Client: The target is a nitrite reductase/ring-hydroxylating ferredoxin subunit from Saccharopolyspora: MVSSEVHPPAESWVEVPGVSDLAQGEIVTTRVAGEFIAVCNADGVVRAFRDECPQCALPIGGGRLLGELLWCAGCVEPFDVPAGGVGRKRARLRLTARSLTVSGGTARIALSA

The starting antibody Fv, with heavy (HC) and light (LC) chains each numbered sequentially, is: VH: EVQLVESGGGLVQPGGSLRLSCAASGFTFSSFAMNWVRQAPGKGLEWVSWIEQKGIVIYYADSVKGRFTISRDNAKNSLSLQMNSLRDEDTAVYYCARELIIDRYPGLDVWGQGTTVTVSS VL: DIQMTQSPSSVSASVGDRVTITCRASQGISKSLAWYQQKPGKAPKFLIYAASSLQSGVPSRFSGSGSGTDFTLTISSLQPEDFATYYCLQGYDFPYTFGGGTKVEIK

Predicted complex (target, then binder):
Amino acid sequence: MVSSEVHPPAESWVEVPGVSDLAQGEIVTTRVAGEFIAVCNADGVVRAFRDECPQCALPIGGGRLLGELLWCAGCVEPFDVPAGGVGRKRARLRLTARSLTVSGGTARIALSA
Amino acid sequence: EVQLVESGGGLVQPGGSLRLSCAASGFTFSSFAMNWVRQAPGKGLEWVSWIEQKGIVIYYADSVKGRFTISRDNAKNSLSLQMNSLRDEDTAVYYCARELIIDRYPGLDVWGQGTTVTVSS
Amino acid sequence: DIQMTQSPSSVSASVGDRVTITCRASQGISKSLAWYQQKPGKAPKFLIYAASSLQSGVPSRFSGSGSGTDFTLTISSLQPEDFATYYCLQGYDFPYTFGGGTKVEIK
Repeated sequence: MVSSEVHPPAESWVEVPGVSDLAQGEIVTTRVAGEFIAVCNADGVVRAFRDECPQCALPIGGGRLLGELLWCAGCVEPFDVPAGGVGRKRARLRLTARSLTVSGGTARIALSA
Repeated sequence: EVQLVESGGGLVQPGGSLRLSCAASGFTFSSFAMNWVRQAPGKGLEWVSWIEQKGIVIYYADSVKGRFTISRDNAKNSLSLQMNSLRDEDTAVYYCARELIIDRYPGLDVWGQGTTVTVSS
Repeated sequence: DIQMTQSPSSVSASVGDRVTITCRASQGISKSLAWYQQKPGKAPKFLIYAASSLQSGVPSRFSGSGSGTDFTLTISSLQPEDFATYYCLQGYDFPYTFGGGTKVEIK
């Protein structure tokens, strides 16, 4: 059986307090070792992204989360959170996803690709 | 016109508690992460705590973790620091500071004038 | 935690002298380094962000340089109003940490 993806070893996983219990509909921003990260809970799906809209460069954490869609405050592109941040109006756009794991009530985010 | 004003400092015995407040004006408070920074008499600056815009993600210096609680009330434009189990080494001037991020680099660009906490028996 | 080592701890200099202050980080922090000036009895004043960018209103005799682990604040021609203590702050990762400070005294 061939694995479809090999993630970098989790050597740069960083604990982020407070996000393991993030409520549905919430979006927060933080910094993980120099990188700005937005974490959101879209209908029970918690995902982390680089805090930057790929179209307008504004912080995506300043946007609006409605159901599964994270709307950029600048260009109003709705990004599909469960689908890895793909733009729903313009599928060529994609948020930069960051791996997130929750283990023992603690959230950790991987820093590098 | 951008202003931060700390209050609530005073004299307290070891093991006691004190609540500091920081009133913000002249800017959209809820758009900024906020910090507490302290300075013991004759000593350097020490970062104490940080709270993001919505009050959900919070970090503390190891020296205060478990004893201090940062919080914010965005409706009242106020930042708070609840200090419990106070020790002699907590004696300092406490500053609140606004975090400005420019090109992804943070800076504490606006500071209050500080409020003094003295812990002594 | 990222330790910031600031040197010298103090310096005495004459008006017109060039003063150099250094900060060294215990690990790479890119350009996430700010400089602050503090006069006695006053809150710190934000001078430099991103290692080298001057905040609005800061005199051009102040400059910053560095990236990674080694950073420098330079006052090219010291003025009487530059008597103060200077601090670096890394904002790369939590906990944020200050350097120990450098007191600049005017002879």

Consultant: All structures and binding outcomes here are computed predictions, not measurements.

Client: What happens with HC Val57 to Leu and HC Tyr105 to Leu?

Consultant: Predicted binding is greatly reduced. In the starting design, HC Val57 rests against target Val28, while HC Tyr105 has no steady contact. The mutant has no reliable pose, so the cause is unclear. The start remains the running best.

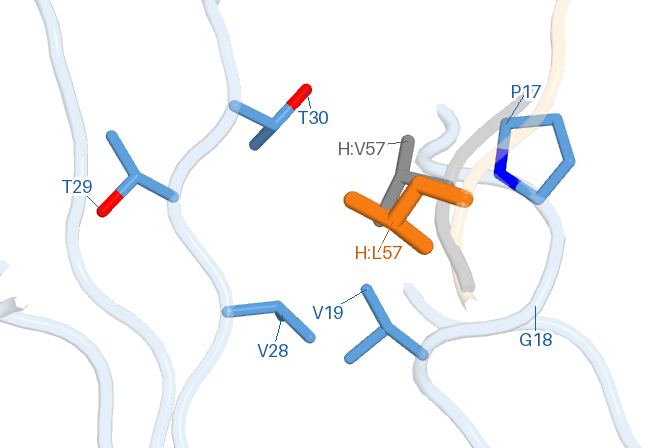
HC Val57 to Leu near target Val28 and Thr30, with the old side chain gray, the new one orange and target residues blue. Each close-up shows one of several predicted models, with close polar atoms joined by dashes; the text goes by what most predictions agree on, which may be fewer bonds.

Client: And LC Gly91 to Ile with LC Asp93 to Ser?

Consultant: Predicted affinity is far lower. LC Gly91 normally hydrogen-bonds through its backbone to target Arg31, and LC Asp93 to the backbone of target Ala33. Isoleucine may crowd this loop, though the mutant cannot be placed confidently.

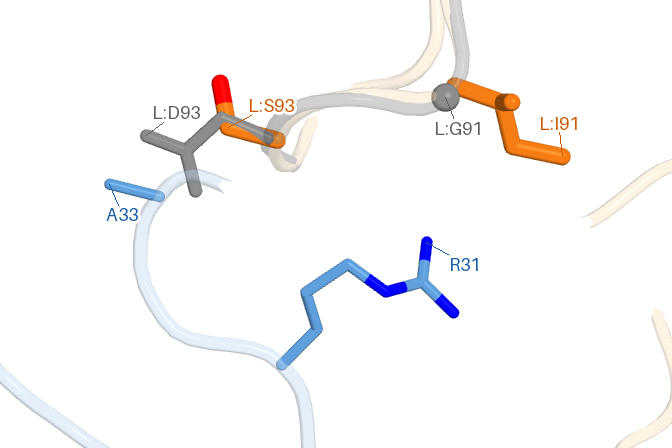
LC Gly91 to Ile and Asp93 to Ser, overlaid on the earlier pose beside target Arg31 and Ala33.

Client: What about HC Ile101 to Val with LC Tyr96 to Leu?

Consultant: Predicted binding is improved, making this the running best. The smaller valine keeps isoleucine's contact with target Phe36. Leucine loses tyrosine's hydrogen bond to target Arg31 and only grazes that residue. These contacts don't explain the gain.

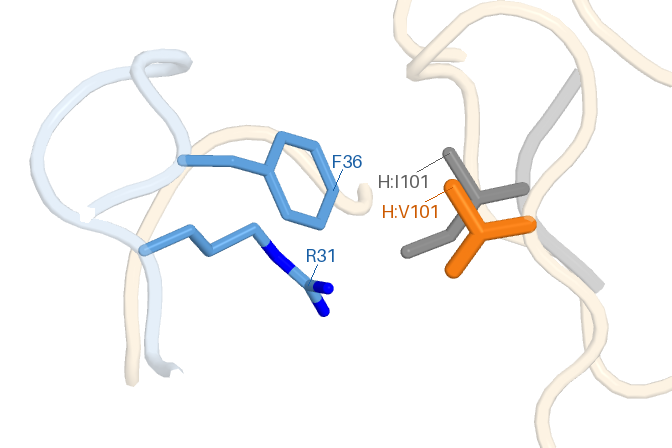
HC Ile101 to Val near target Arg31 and Phe36.

Client: From there, HC Lys54 to Val and LC Tyr92 to Met?

Consultant: Predicted affinity decreases sharply. HC Lys54 forms a salt bridge with target Glu26 and a hydrogen bond to the backbone of target Ile27, and valine's side chain can make neither. LC Tyr92 lies against target Ala33 and Gly34, hydrogen-bonding to their backbone. With no dependable pose, either change could be responsible.

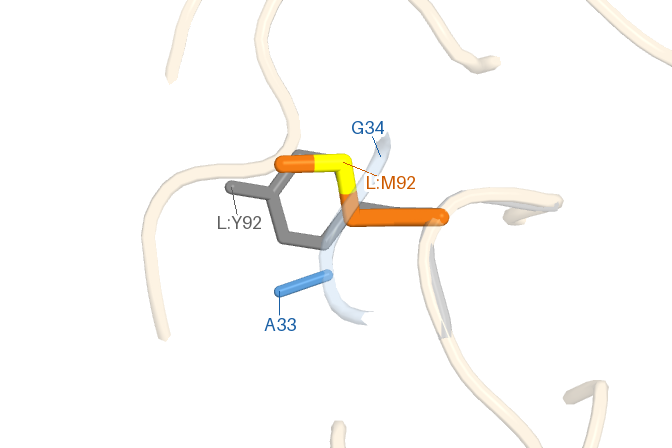
LC Tyr92 to Met, overlaid on the earlier pose beside target Ala33 and Gly34.

Client: How about HC Lys54 to Phe with HC Pro106 to Tyr?

Consultant: Predicted binding is strongly reduced, and the pose is uncertain. Phenylalanine has no charge to pair with target Glu26, and tyrosine may be too bulky where proline meets target Arg31.

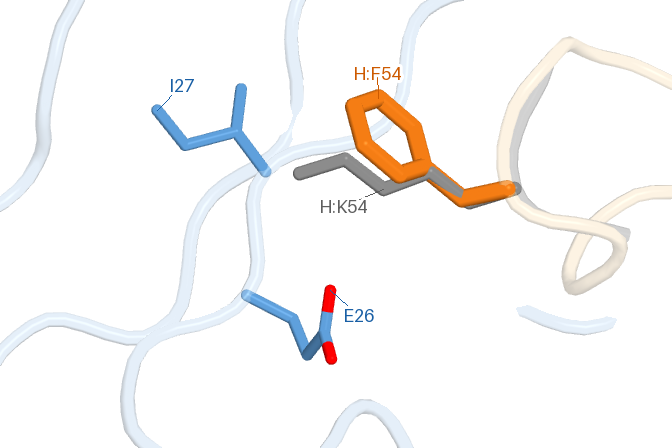
HC Lys54 to Phe, overlaid on the earlier pose beside target Glu26 and Ile27.

Client: And HC Ile58 to Lys with LC Phe94 to Tyr?

Consultant: This mutant has much lower predicted affinity. HC Ile58 only brushes target Pro17, while LC Phe94 sits against target Arg31. The added charge or hydroxyl may fit poorly, but no trustworthy pose shows which.

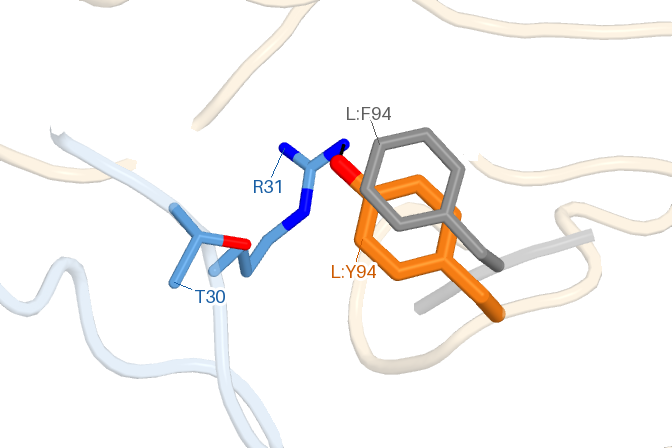
LC Phe94 to Tyr near target Thr30 and Arg31.

Client: What do HC Lys54 to Arg and LC Phe94 to Ser do?

Consultant: Predicted affinity decreases steeply, with no clear pose. Arginine keeps the positive charge but may not match lysine's geometry at target Glu26 and Ile27. Serine also removes the ring lying against target Arg31, so arginine cannot be judged alone.

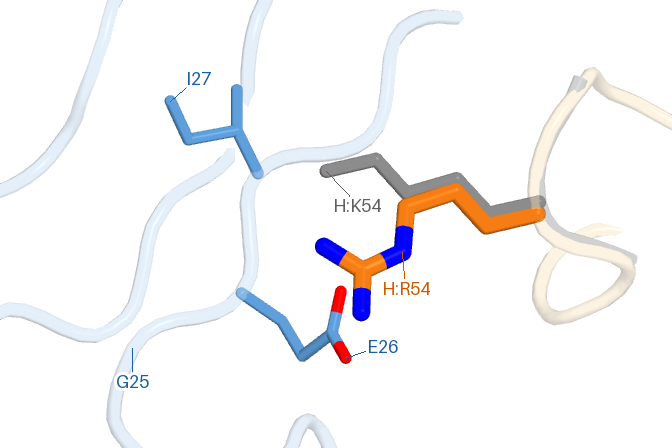
HC Lys54 to Arg, overlaid on the earlier pose beside target Glu26 and Ile27.

Client: What about HC Val57 to Ile with HC Tyr105 to Phe?

Consultant: Predicted affinity increases, and both changes join the running best. Valine touches only target Val28, whereas isoleucine also reaches target Val16, Val19 and Thr30. Its extra carbon plausibly fills this largely hydrophobic patch. HC position 105 still has no steady contact, though that change could contribute indirectly.

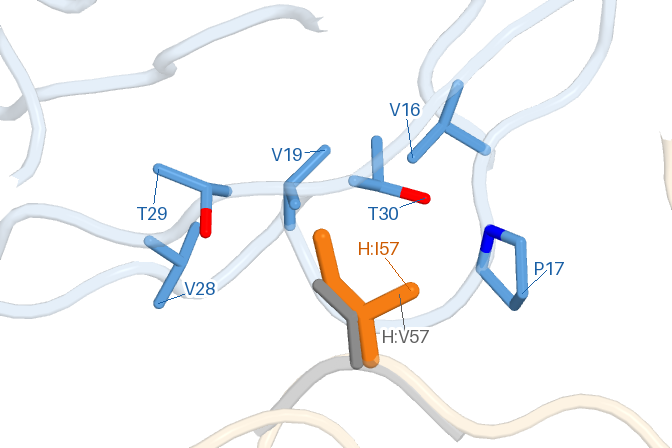
HC Val57 to Ile among target Val16, Val19, Val28 and Thr30.

Client: And HC Lys54 to Tyr with HC Ile56 to Val?

Consultant: Predicted binding is greatly reduced. Tyrosine cannot keep the salt bridge to target Glu26, and shortening HC Ile56 may loosen its packing against target Leu22 and Val28. The mutant's own contacts are uncertain.

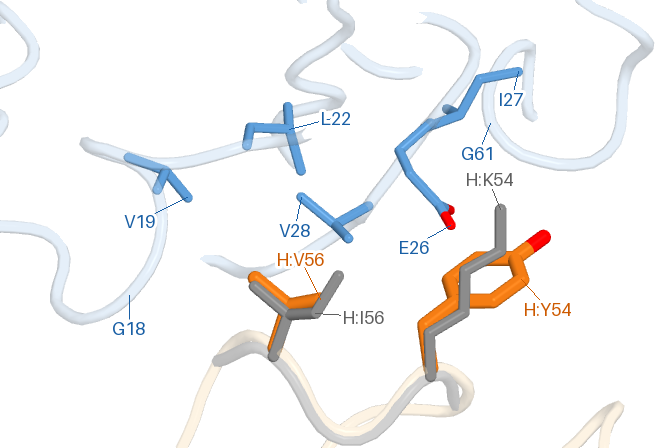
HC Lys54 to Tyr and Ile56 to Val, overlaid on the earlier pose beside target Leu22, Glu26 and Val28.

Client: How does HC Glu52 to Arg with LC Phe94 to Tyr fare?

Consultant: Predicted affinity is far lower, and no convincing pose emerges. HC Glu52 lies against target Val28, where a longer, oppositely charged residue may not fit. The tyrosine, replacing a ring that meets target Arg31, is also suspect.

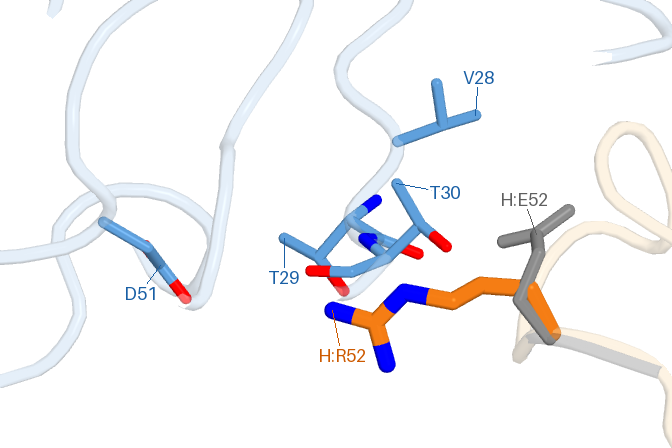
HC Glu52 to Arg, overlaid on the earlier pose beside target Val28, Thr29 and Thr30.

Client: And HC Tyr59 to Glu with LC Asp93 to Ser?

Consultant: Predicted affinity decreases greatly. HC Tyr59 packs against target Pro17, a favorable ring pairing that glutamate cannot copy. Serine may be too short for aspartate's hydrogen bond to target Ala33. Without a reliable pose, both are conjecture.

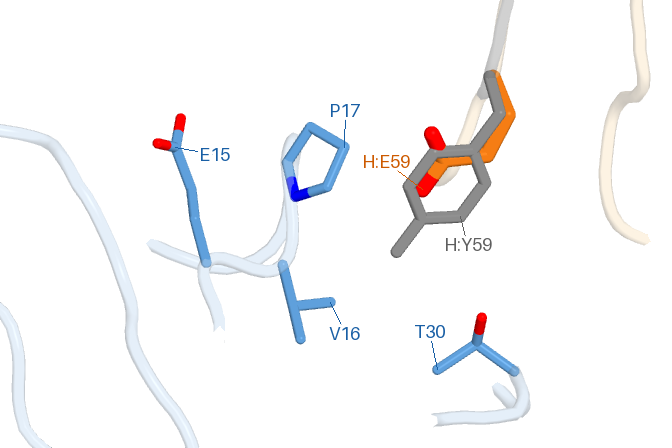
HC Tyr59 to Glu, overlaid on the earlier pose beside target Glu15 and Pro17.

Client: What about HC Ile57 to Met with LC Phe94 to Leu?

Consultant: Predicted binding is sharply reduced, and the placement is doubtful. Flexible methionine may fill the target's valine patch less snugly than isoleucine, and leucine lacks phenylalanine's flat face for target Arg31.

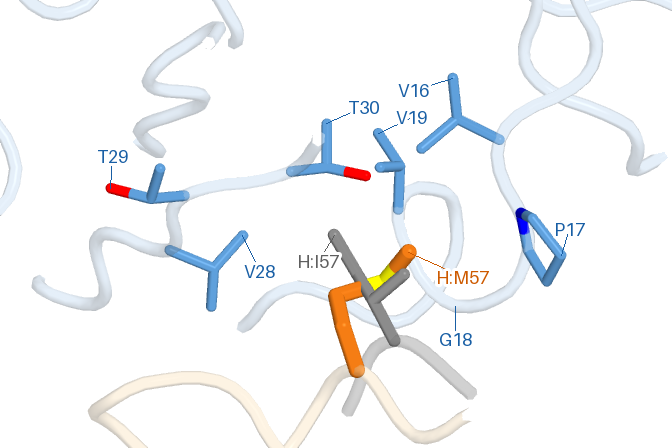
HC Ile57 to Met among target Val16, Val19, Val28 and Thr30.

Client: And HC Pro106 to Val with LC Leu96 to Gln?

Consultant: Predicted affinity is higher, so this becomes the running best. Valine keeps proline's contact with target Arg31 and adds target Phe36. Glutamine hydrogen-bonds to that arginine, which leucine hardly reaches. Together these gains seem to outweigh two losses: HC Arg104's hydrogen bond to the backbone of target Ala57, and LC Asp93's packing against target Ala33.

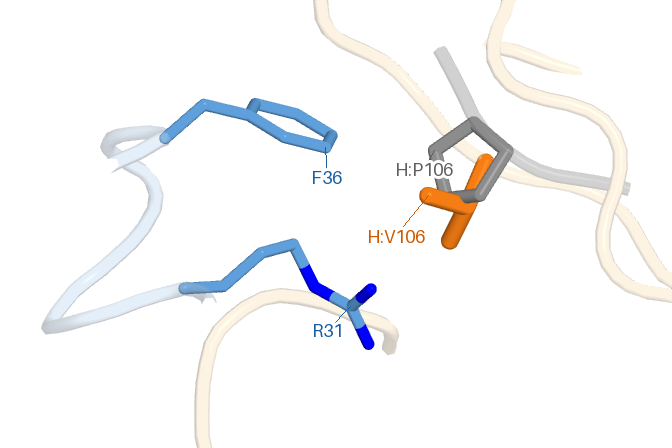
HC Pro106 to Val near target Arg31 and Phe36.

Client: What happens with HC Val106 to Pro and LC Phe94 to Tyr?

Consultant: Predicted affinity is much lower. Proline keeps the contact with target Arg31 but loses target Phe36. Tyrosine keeps the packing against that arginine and adds a hydrogen bond to it. HC Tyr59 also gains one to target Thr30, and LC Asp93 again packs against target Ala33. The lost hydrophobic contact may matter, but the contacts hardly explain so large a drop.

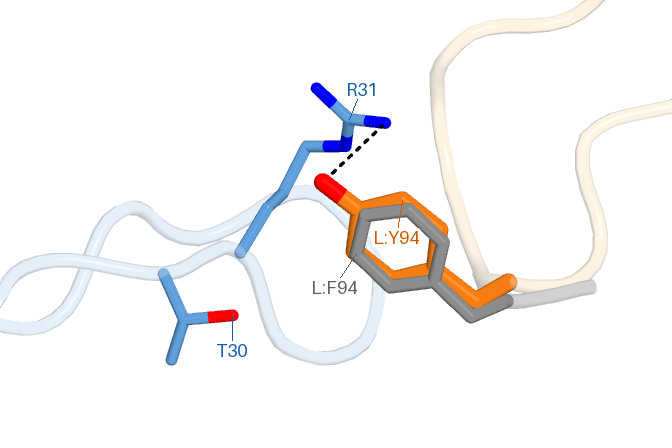
LC Phe94 to Tyr beside target Thr30 and Arg31.

Client: Which design is best overall?

Consultant: The one carrying HC Ile57, Val101, Phe105 and Val106 with LC Gln96. Its predicted binding is greatly improved over the start, and its interface is confidently modelled: VH: EVQLVESGGGLVQPGGSLRLSCAASGFTFSSFAMNWVRQAPGKGLEWVSWIEQKGIIIYYADSVKGRFTISRDNAKNSLSLQMNSLRDEDTAVYYCARELVIDRFVGLDVWGQGTTVTVSS VL: DIQMTQSPSSVSASVGDRVTITCRASQGISKSLAWYQQKPGKAPKFLIYAASSLQSGVPSRFSGSGSGTDFTLTISSLQPEDFATYYCLQGYDFPQTFGGGTKVEIK

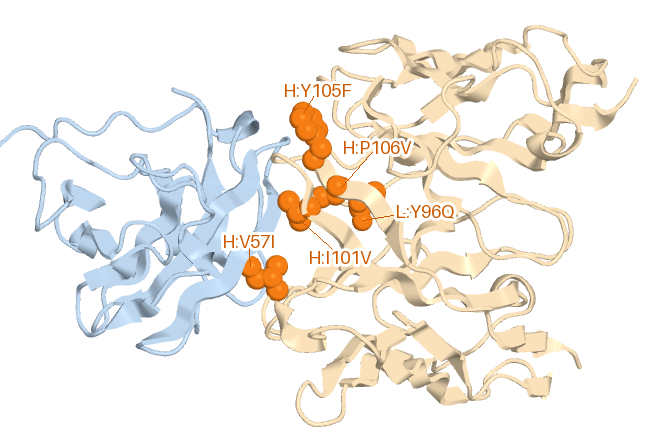
The whole final complex, with the target pale blue, the binder pale orange and side chains that differ from the start as orange spheres.

Client: What does this target want from a binder?

Consultant: The predictions favor branched hydrophobic side chains at two sites: HC Ile56 and Ile57 on the patch around target Val28, and HC Val101 and Val106 on target Phe36. They favor surrounding target Arg31 with a negative charge from HC Glu99, a ring from LC Phe94, and hydrogen bonds from LC Gln96 and the LC Gly91 backbone.

In the final model, positive HC Lys54 and Arg104 pair with target Glu26 and Glu52, respectively. Aromatic HC Tyr59 covers target Pro17, while LC Tyr92 and Asp93 hydrogen-bond to the backbone of target Ala33.

The predictions argue against replacing HC Lys54 or LC Phe94, even conservatively, and against serine at LC 93 or leucine or methionine at HC 57. Every change comes paired with another, so these individual preferences remain inferences.